Side-chain swaps in an antibody against a cupin

The surface this antibody covered was mostly loops, with a few strand residues between them. It took in an acidic stretch, a patch of valines, a loop bearing serines and a methionine, and the C-terminal tail. The target was a cupin from Pseudomonadota, and the binder was an antibody Fv. Every structure and binding outcome here came from computation, and none was measured.

Target sequence: MRKSIRSRTFLTGAAALTLLVTTSSPVLADDGAAVEVLRTEELPGIPGKEAVMLTVTYPPGGSSMPHRHDAHVFVYVLEGSVVMQVDGEEPVTLRRGQTFHEKPSDVHRRSANASGTEPAKFLVFIVKDKGAPVSRPAE

Starting design: VH: QITLKESGPTLVKPTQTLTLTCTFSGFSLDTEFVKLSWIRQPPGKALEWLASIFSFDFKLYNPSLKSRLTVTKDTSKNQVVLTMTNMDPVDTATYYCARKGGFQSLYWGQGTLVTVSS VL: DIQMTQSPSSLSTSVGDRVTITCRASQDIITSLAWYQQKPGKAPKLLIYDASNLASGVASRFSGSGSGTDFTFTISSLQPEDVATYFCQQLSRFPYTFGQGTKLEIK

We will mark the binder's heavy chain residues HC and its light chain residues LC, numbered sequentially along each chain. In the starting model, the third HC loop met target D30 and D31 and lay against target S63, M65 and P66. The first HC loop paired its backbone with target V35, while the second HC loop and third LC loop shared the tail. Each variant was compared with the working design, meaning the best one up to that point.

1. The LC S92P variant's affinity was estimated to be lower than that of the starting design. The backbone of LC S92 had made a hydrogen bond to target R109. Proline restricts backbone geometry and has no amide hydrogen, so it may have disturbed that bond, although the variant could not be placed reliably on the target. Serine stayed.

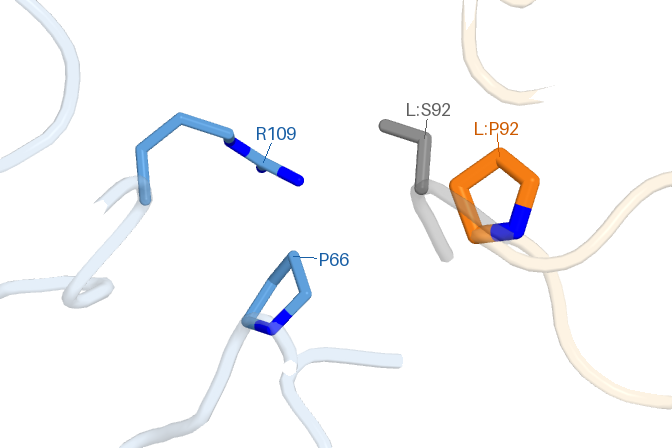
LC S92P is shown near target P66 and R109, with the old side chain in gray, the new one in orange and target residues in blue. Dashes in these pictures mark polar contacts in a single prediction; the discussion ignores those that don't recur across predictions.

2. In the HC Q104K variant, the predicted interaction was strengthened. Lysine kept the backbone hydrogen bond to target D31 and now also packed against that aspartate. A positive side chain beside an acidic stretch plausibly explained the gain. The neighbors adjusted too: HC F33 gained packing against target A33, HC F103 lost its packing against target S63, and HC S105 gave up its packing against target D30 and its backbone bond to target D31. This variant became the working design.

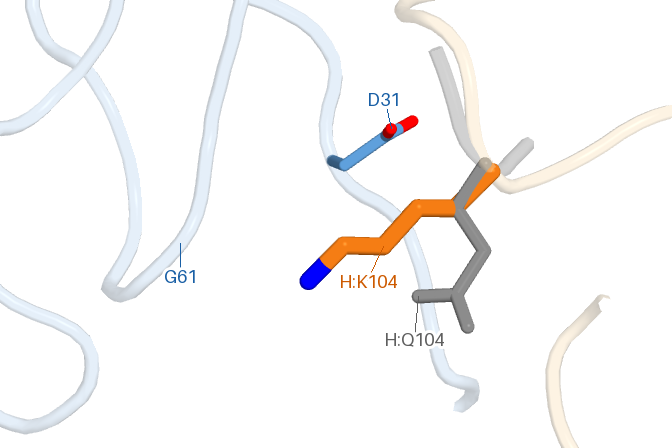
HC Q104K is shown with target D31 and G61.

3. With HC R99K and HC K104L, the binder was expected to bind far less readily. HC R99 had formed a salt bridge with target D30, and HC K104 had rested against target D31. The first swap kept the charge but shortened its reach, and the second removed a charge altogether. Either could have loosened the hold on the acidic pair, and neither was kept.

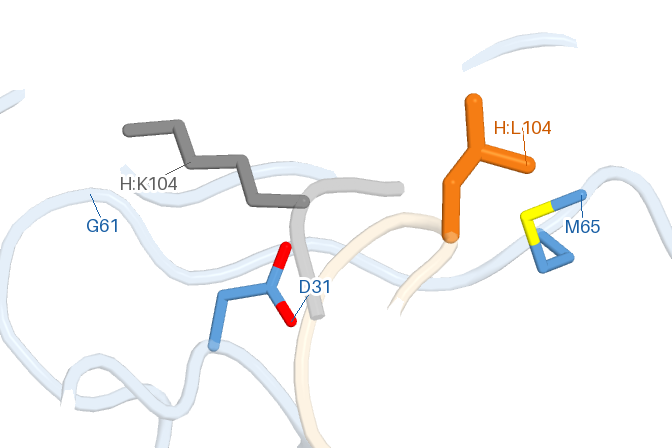
HC K104L, laid onto the earlier design's pose, is shown with target D31, G61 and M65.

4. HC S105E was computed to be strongly unfavorable for binding. The serine had hydrogen-bonded to both target D30 and D31. No dependable structure emerged for the variant, but glutamate would have brought a longer, negative side chain up to those aspartates, making repulsion and crowding likely causes.

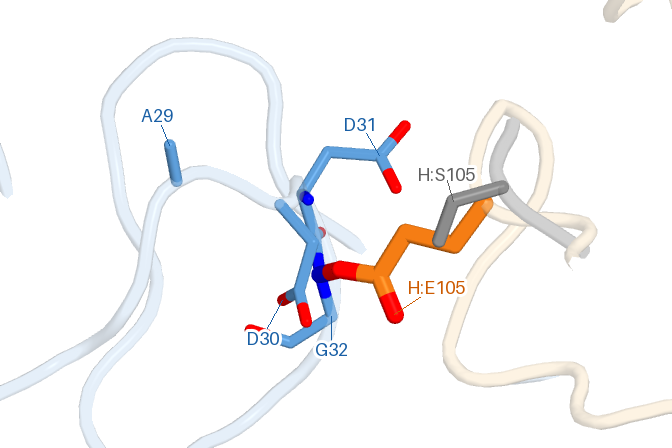
HC S105E is shown with target A29, D30, D31 and G32.

5. The variant carrying HC F56L and LC S56N was compared with the working design, and its predicted binding was judged far worse. The ring of HC F56 had covered target V35 and V134, whereas LC S56 only grazed target A29. Leucine is hydrophobic too, but lacks that broad, flat face. This made the HC swap the likelier cause, though the pair was never separated.

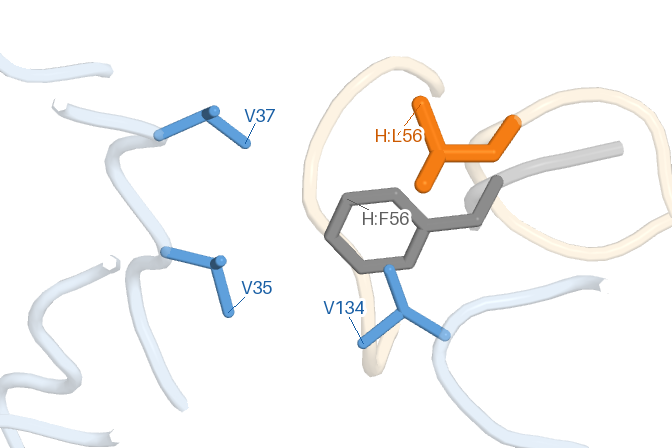
HC F56L is shown with target V35, V37 and V134.

6. For HC E32P, HC F56S and HC L60Q together, estimated affinity fell far below that of the working design. HC E32 had sat near the like charge of target D30, so removing it might have offered relief. However, proline also constrained the first HC loop, serine took the ring off the target valines, and glutamine replaced a leucine that brushed target P137. Any relief was apparently outweighed.

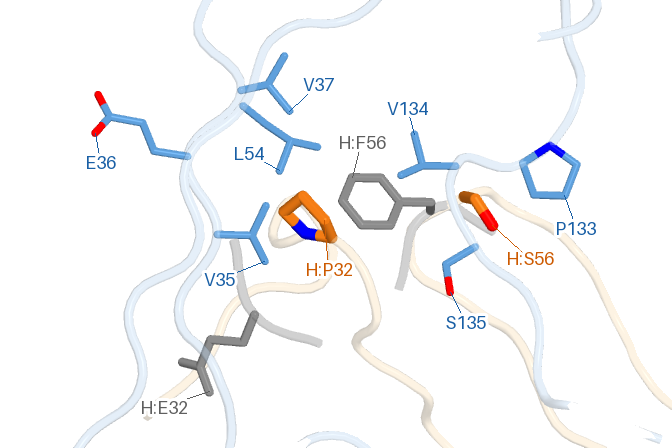
HC E32P and HC F56S, laid onto the earlier design's pose, are shown with target residues including V35, V37, L54 and V134.

7. In the HC Y107R variant, the modelled interaction was weakened. The tyrosine had made only glancing contact with target A29 and D30, and the arginine's placement was uncertain, so the contacts did not explain the loss. Evidently, adding positive charge near the acidic stretch was not enough in itself.

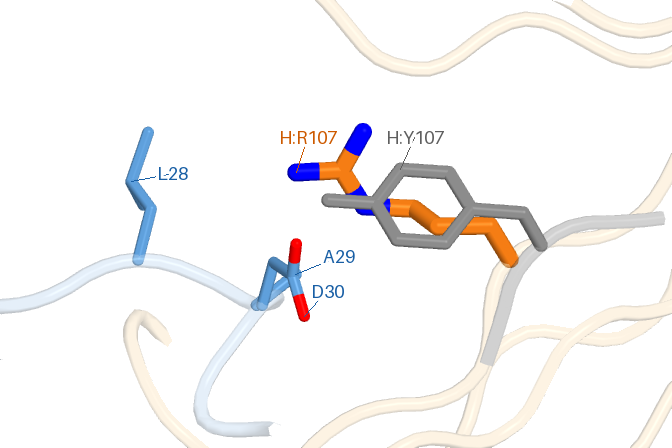
HC Y107R is shown with target L28, A29 and D30.

8. Given HC T31A, HC F56L and HC F103S, the binder was predicted to bind much less readily. HC T31 had bonded backbone to backbone with target V35, and HC F56 had covered target V35 and V134. HC F103 had lain against target M65 and P66 while its backbone bonded to target D31 and S63. Every swap made a side chain smaller, so lost packing was a reasonable explanation, with no single swap identifiable as the cause.

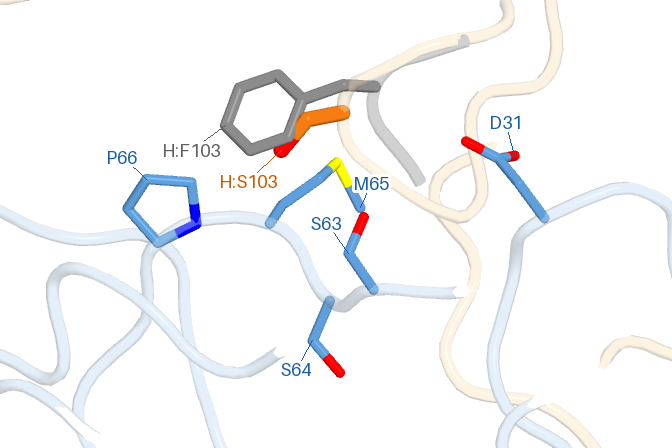
HC F103S is shown with target D31, S63, S64, M65 and P66.

9. HC F56R came out as strongly unfavorable in the prediction. Here the position changed alone, so the loss could be assigned to it. Target V35 and V134 offered a nonpolar surface suited to a phenyl ring, and probably gave arginine nothing to offset the cost of burying its charge.

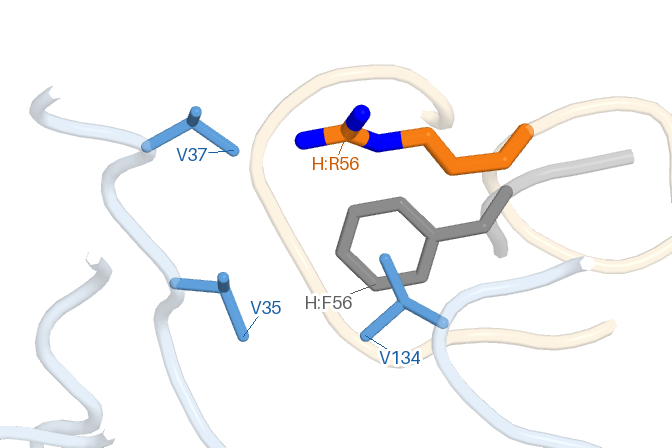
HC F56R, laid onto the earlier design's pose, is shown with target V35, V37 and V134.

10. Set against the working design, the HC S105D variant was judged far worse in computed binding. Aspartate is shorter than glutamate, yet it too fared badly in place of the serine that bonded to target D30 and D31. That pointed toward their shared negative charge, or the loss of the hydroxyl donor, more than toward length.

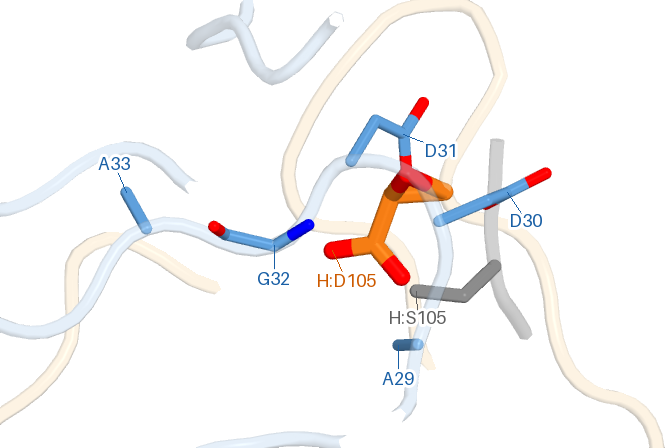
HC S105D is shown with target A29, D30, D31, G32 and A33.

11. The variant combining HC F56S, HC F103S and LC Y96L had a much lower estimated affinity than the working design. It lost the ring over target V35 and V134, the ring against target M65 and P66, and a tyrosine that only skimmed target P137. The small, polar serines presumably left nonpolar surface uncovered, though the model was too uncertain to show it.

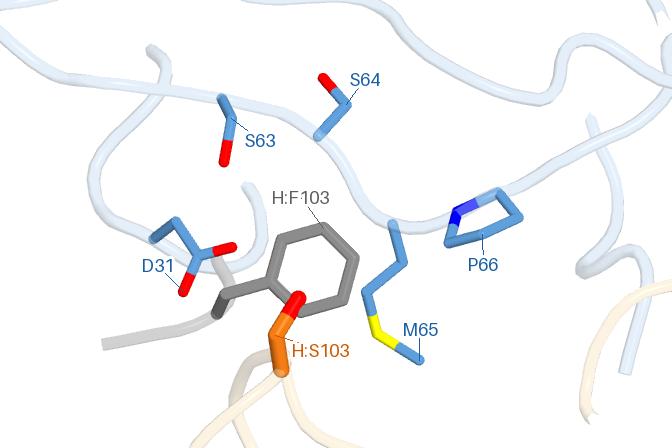
HC F103S appears beside target D31 and the target loop from S63 to P66.

12. With HC T31I, the predicted interaction was weakened. Threonine's hydrogen bond with target V35 ran through the backbone, which isoleucine could in principle also supply, so that contact did not account for the result. One possibility was that a wholly nonpolar, bulkier branched side chain suited this loop less well.

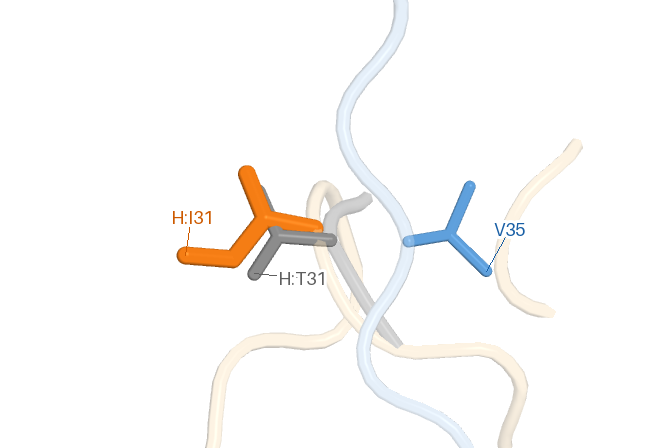
HC T31I is shown with target V35.

13. Carrying HC G102K, the binder was expected to engage the target far less readily. The glycine's backbone had hydrogen-bonded to target D31. Glycine fits tight spaces and takes backbone angles that other residues resist, so lysine may have crowded or reshaped the loop despite its complementary charge.

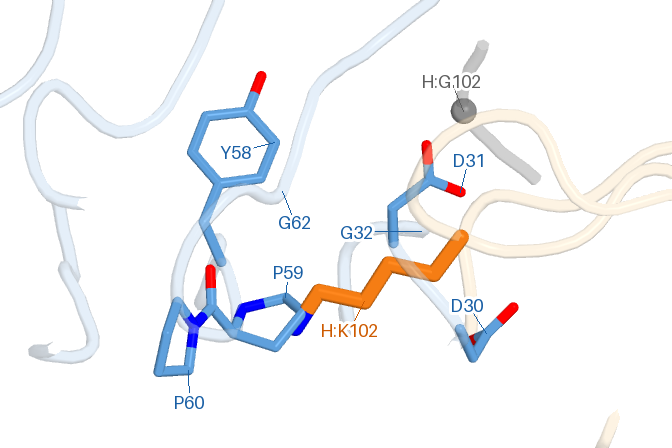
HC G102K, laid onto the earlier design's pose, is shown with target residues including D30, D31, Y58 and P60.

14. The combination of HC T31W, HC G101L and LC F94E was computed to be strongly unfavorable. HC T31 had paired with target V35, HC G101 had lightly touched target D31, G32 and M65, and LC F94 had just reached target E139. The swaps added bulk to two HC loops and put a negative charge near a target glutamate. Any of these could have hurt, and the working design still carried only HC Q104K.

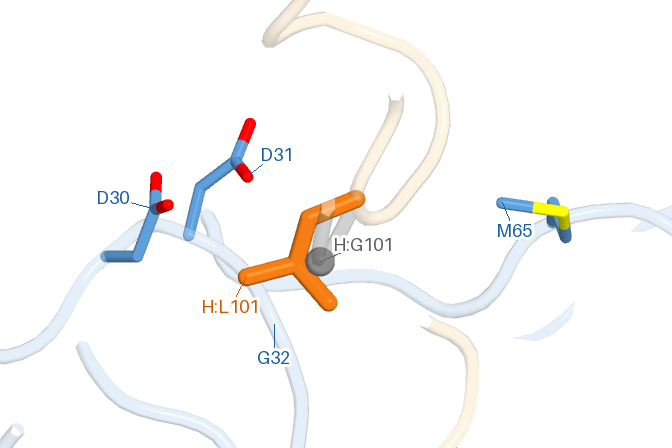
HC G101L is shown with target D30, D31, G32 and M65.

15. The variant with HC F58Y and HC F103L was weighed against the working design, and its predicted binding was judged far better. HC Y58 packed against target P133, R136 and P137, just as phenylalanine had. HC L103 kept the backbone bonds to target D31 and S63, but its packing moved from target M65 and P66 to S63. Leucine may have fitted that loop more comfortably, and tyrosine's hydroxyl may have suited the partly polar tail. The contacts did not fully explain so large a gain, and neither swap could be credited alone. Both entered the working design.

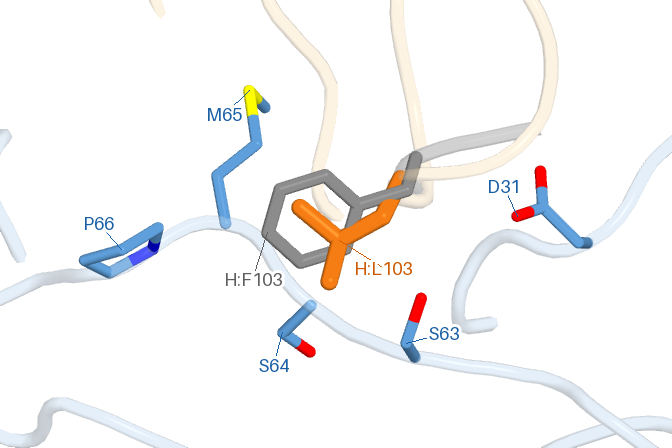
HC F103L is shown with target D31, S63, S64, M65 and P66.

16. With HC D30M, HC T31H and LC F94S, affinity was estimated to be higher than that of the new working design. HC M30 only grazed target V35, like the aspartate before it, and HC H31 kept the backbone bond to that valine. LC F94 had by now packed against target E139, while its serine replacement made no lasting contact. Elsewhere, HC L103 gained packing against target S64. Removing a negative charge may have helped against this acidic site, but the contacts did not settle which swap mattered. All three were kept.

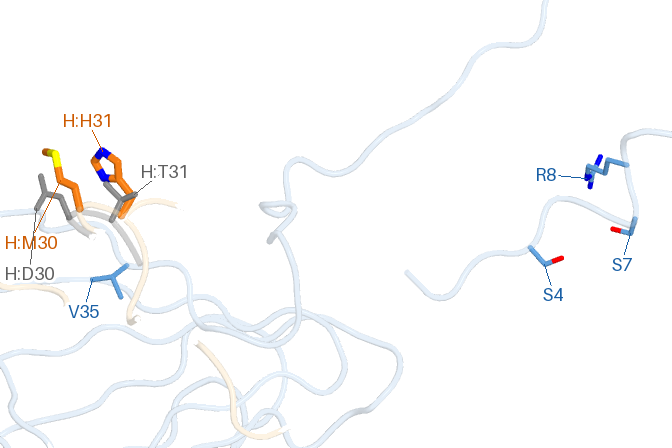
HC T31H and HC D30M are shown with target S4, S7, R8 and V35.

Variant 16 was the best design overall, with a confidently modelled interface and far better predicted binding than the start. It carried HC D30M, HC T31H, HC F58Y, HC F103L, HC Q104K and LC F94S.

Final design: VH: QITLKESGPTLVKPTQTLTLTCTFSGFSLMHEFVKLSWIRQPPGKALEWLASIFSFDYKLYNPSLKSRLTVTKDTSKNQVVLTMTNMDPVDTATYYCARKGGLKSLYWGQGTLVTVSS VL: DIQMTQSPSSLSTSVGDRVTITCRASQDIITSLAWYQQKPGKAPKLLIYDASNLASGVASRFSGSGSGTDFTFTISSLQPEDVATYFCQQLSRSPYTFGQGTKLEIK

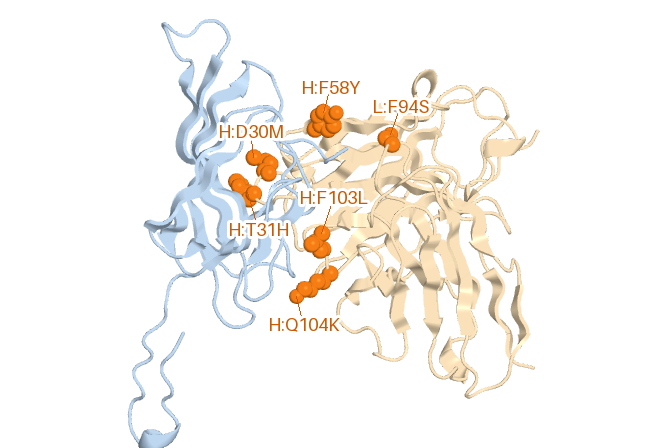
The whole final complex is shown with the target in pale blue, the binder in pale orange and the side chains that differ from the start as orange spheres.

So what did this target want from a binder? At target D30 and D31, the predictions favored well-placed positive charges and hydrogen bond donors: arginine at HC 99, lysine at HC 104 and serine at HC 105. They disfavored acids at HC 105, and also lysine in place of HC G102 or arginine in place of HC Y107. Against target S63 and S64, the best design used leucine at HC 103, whereas serine there appeared only in variants that ranked far lower.

On the nonpolar surfaces, the predictions favored rings: phenylalanine at HC 56 over target V35 and V134, and HC F54 and Y58 along the tail, the tyrosine having arrived together with HC L103. Every variant that replaced HC F56 fared far worse, although only arginine was tried alone. Finally, they favored keeping the backbone pairing of HC 31 with target V35, which threonine and histidine both supported, and avoiding isoleucine there and proline at LC 92.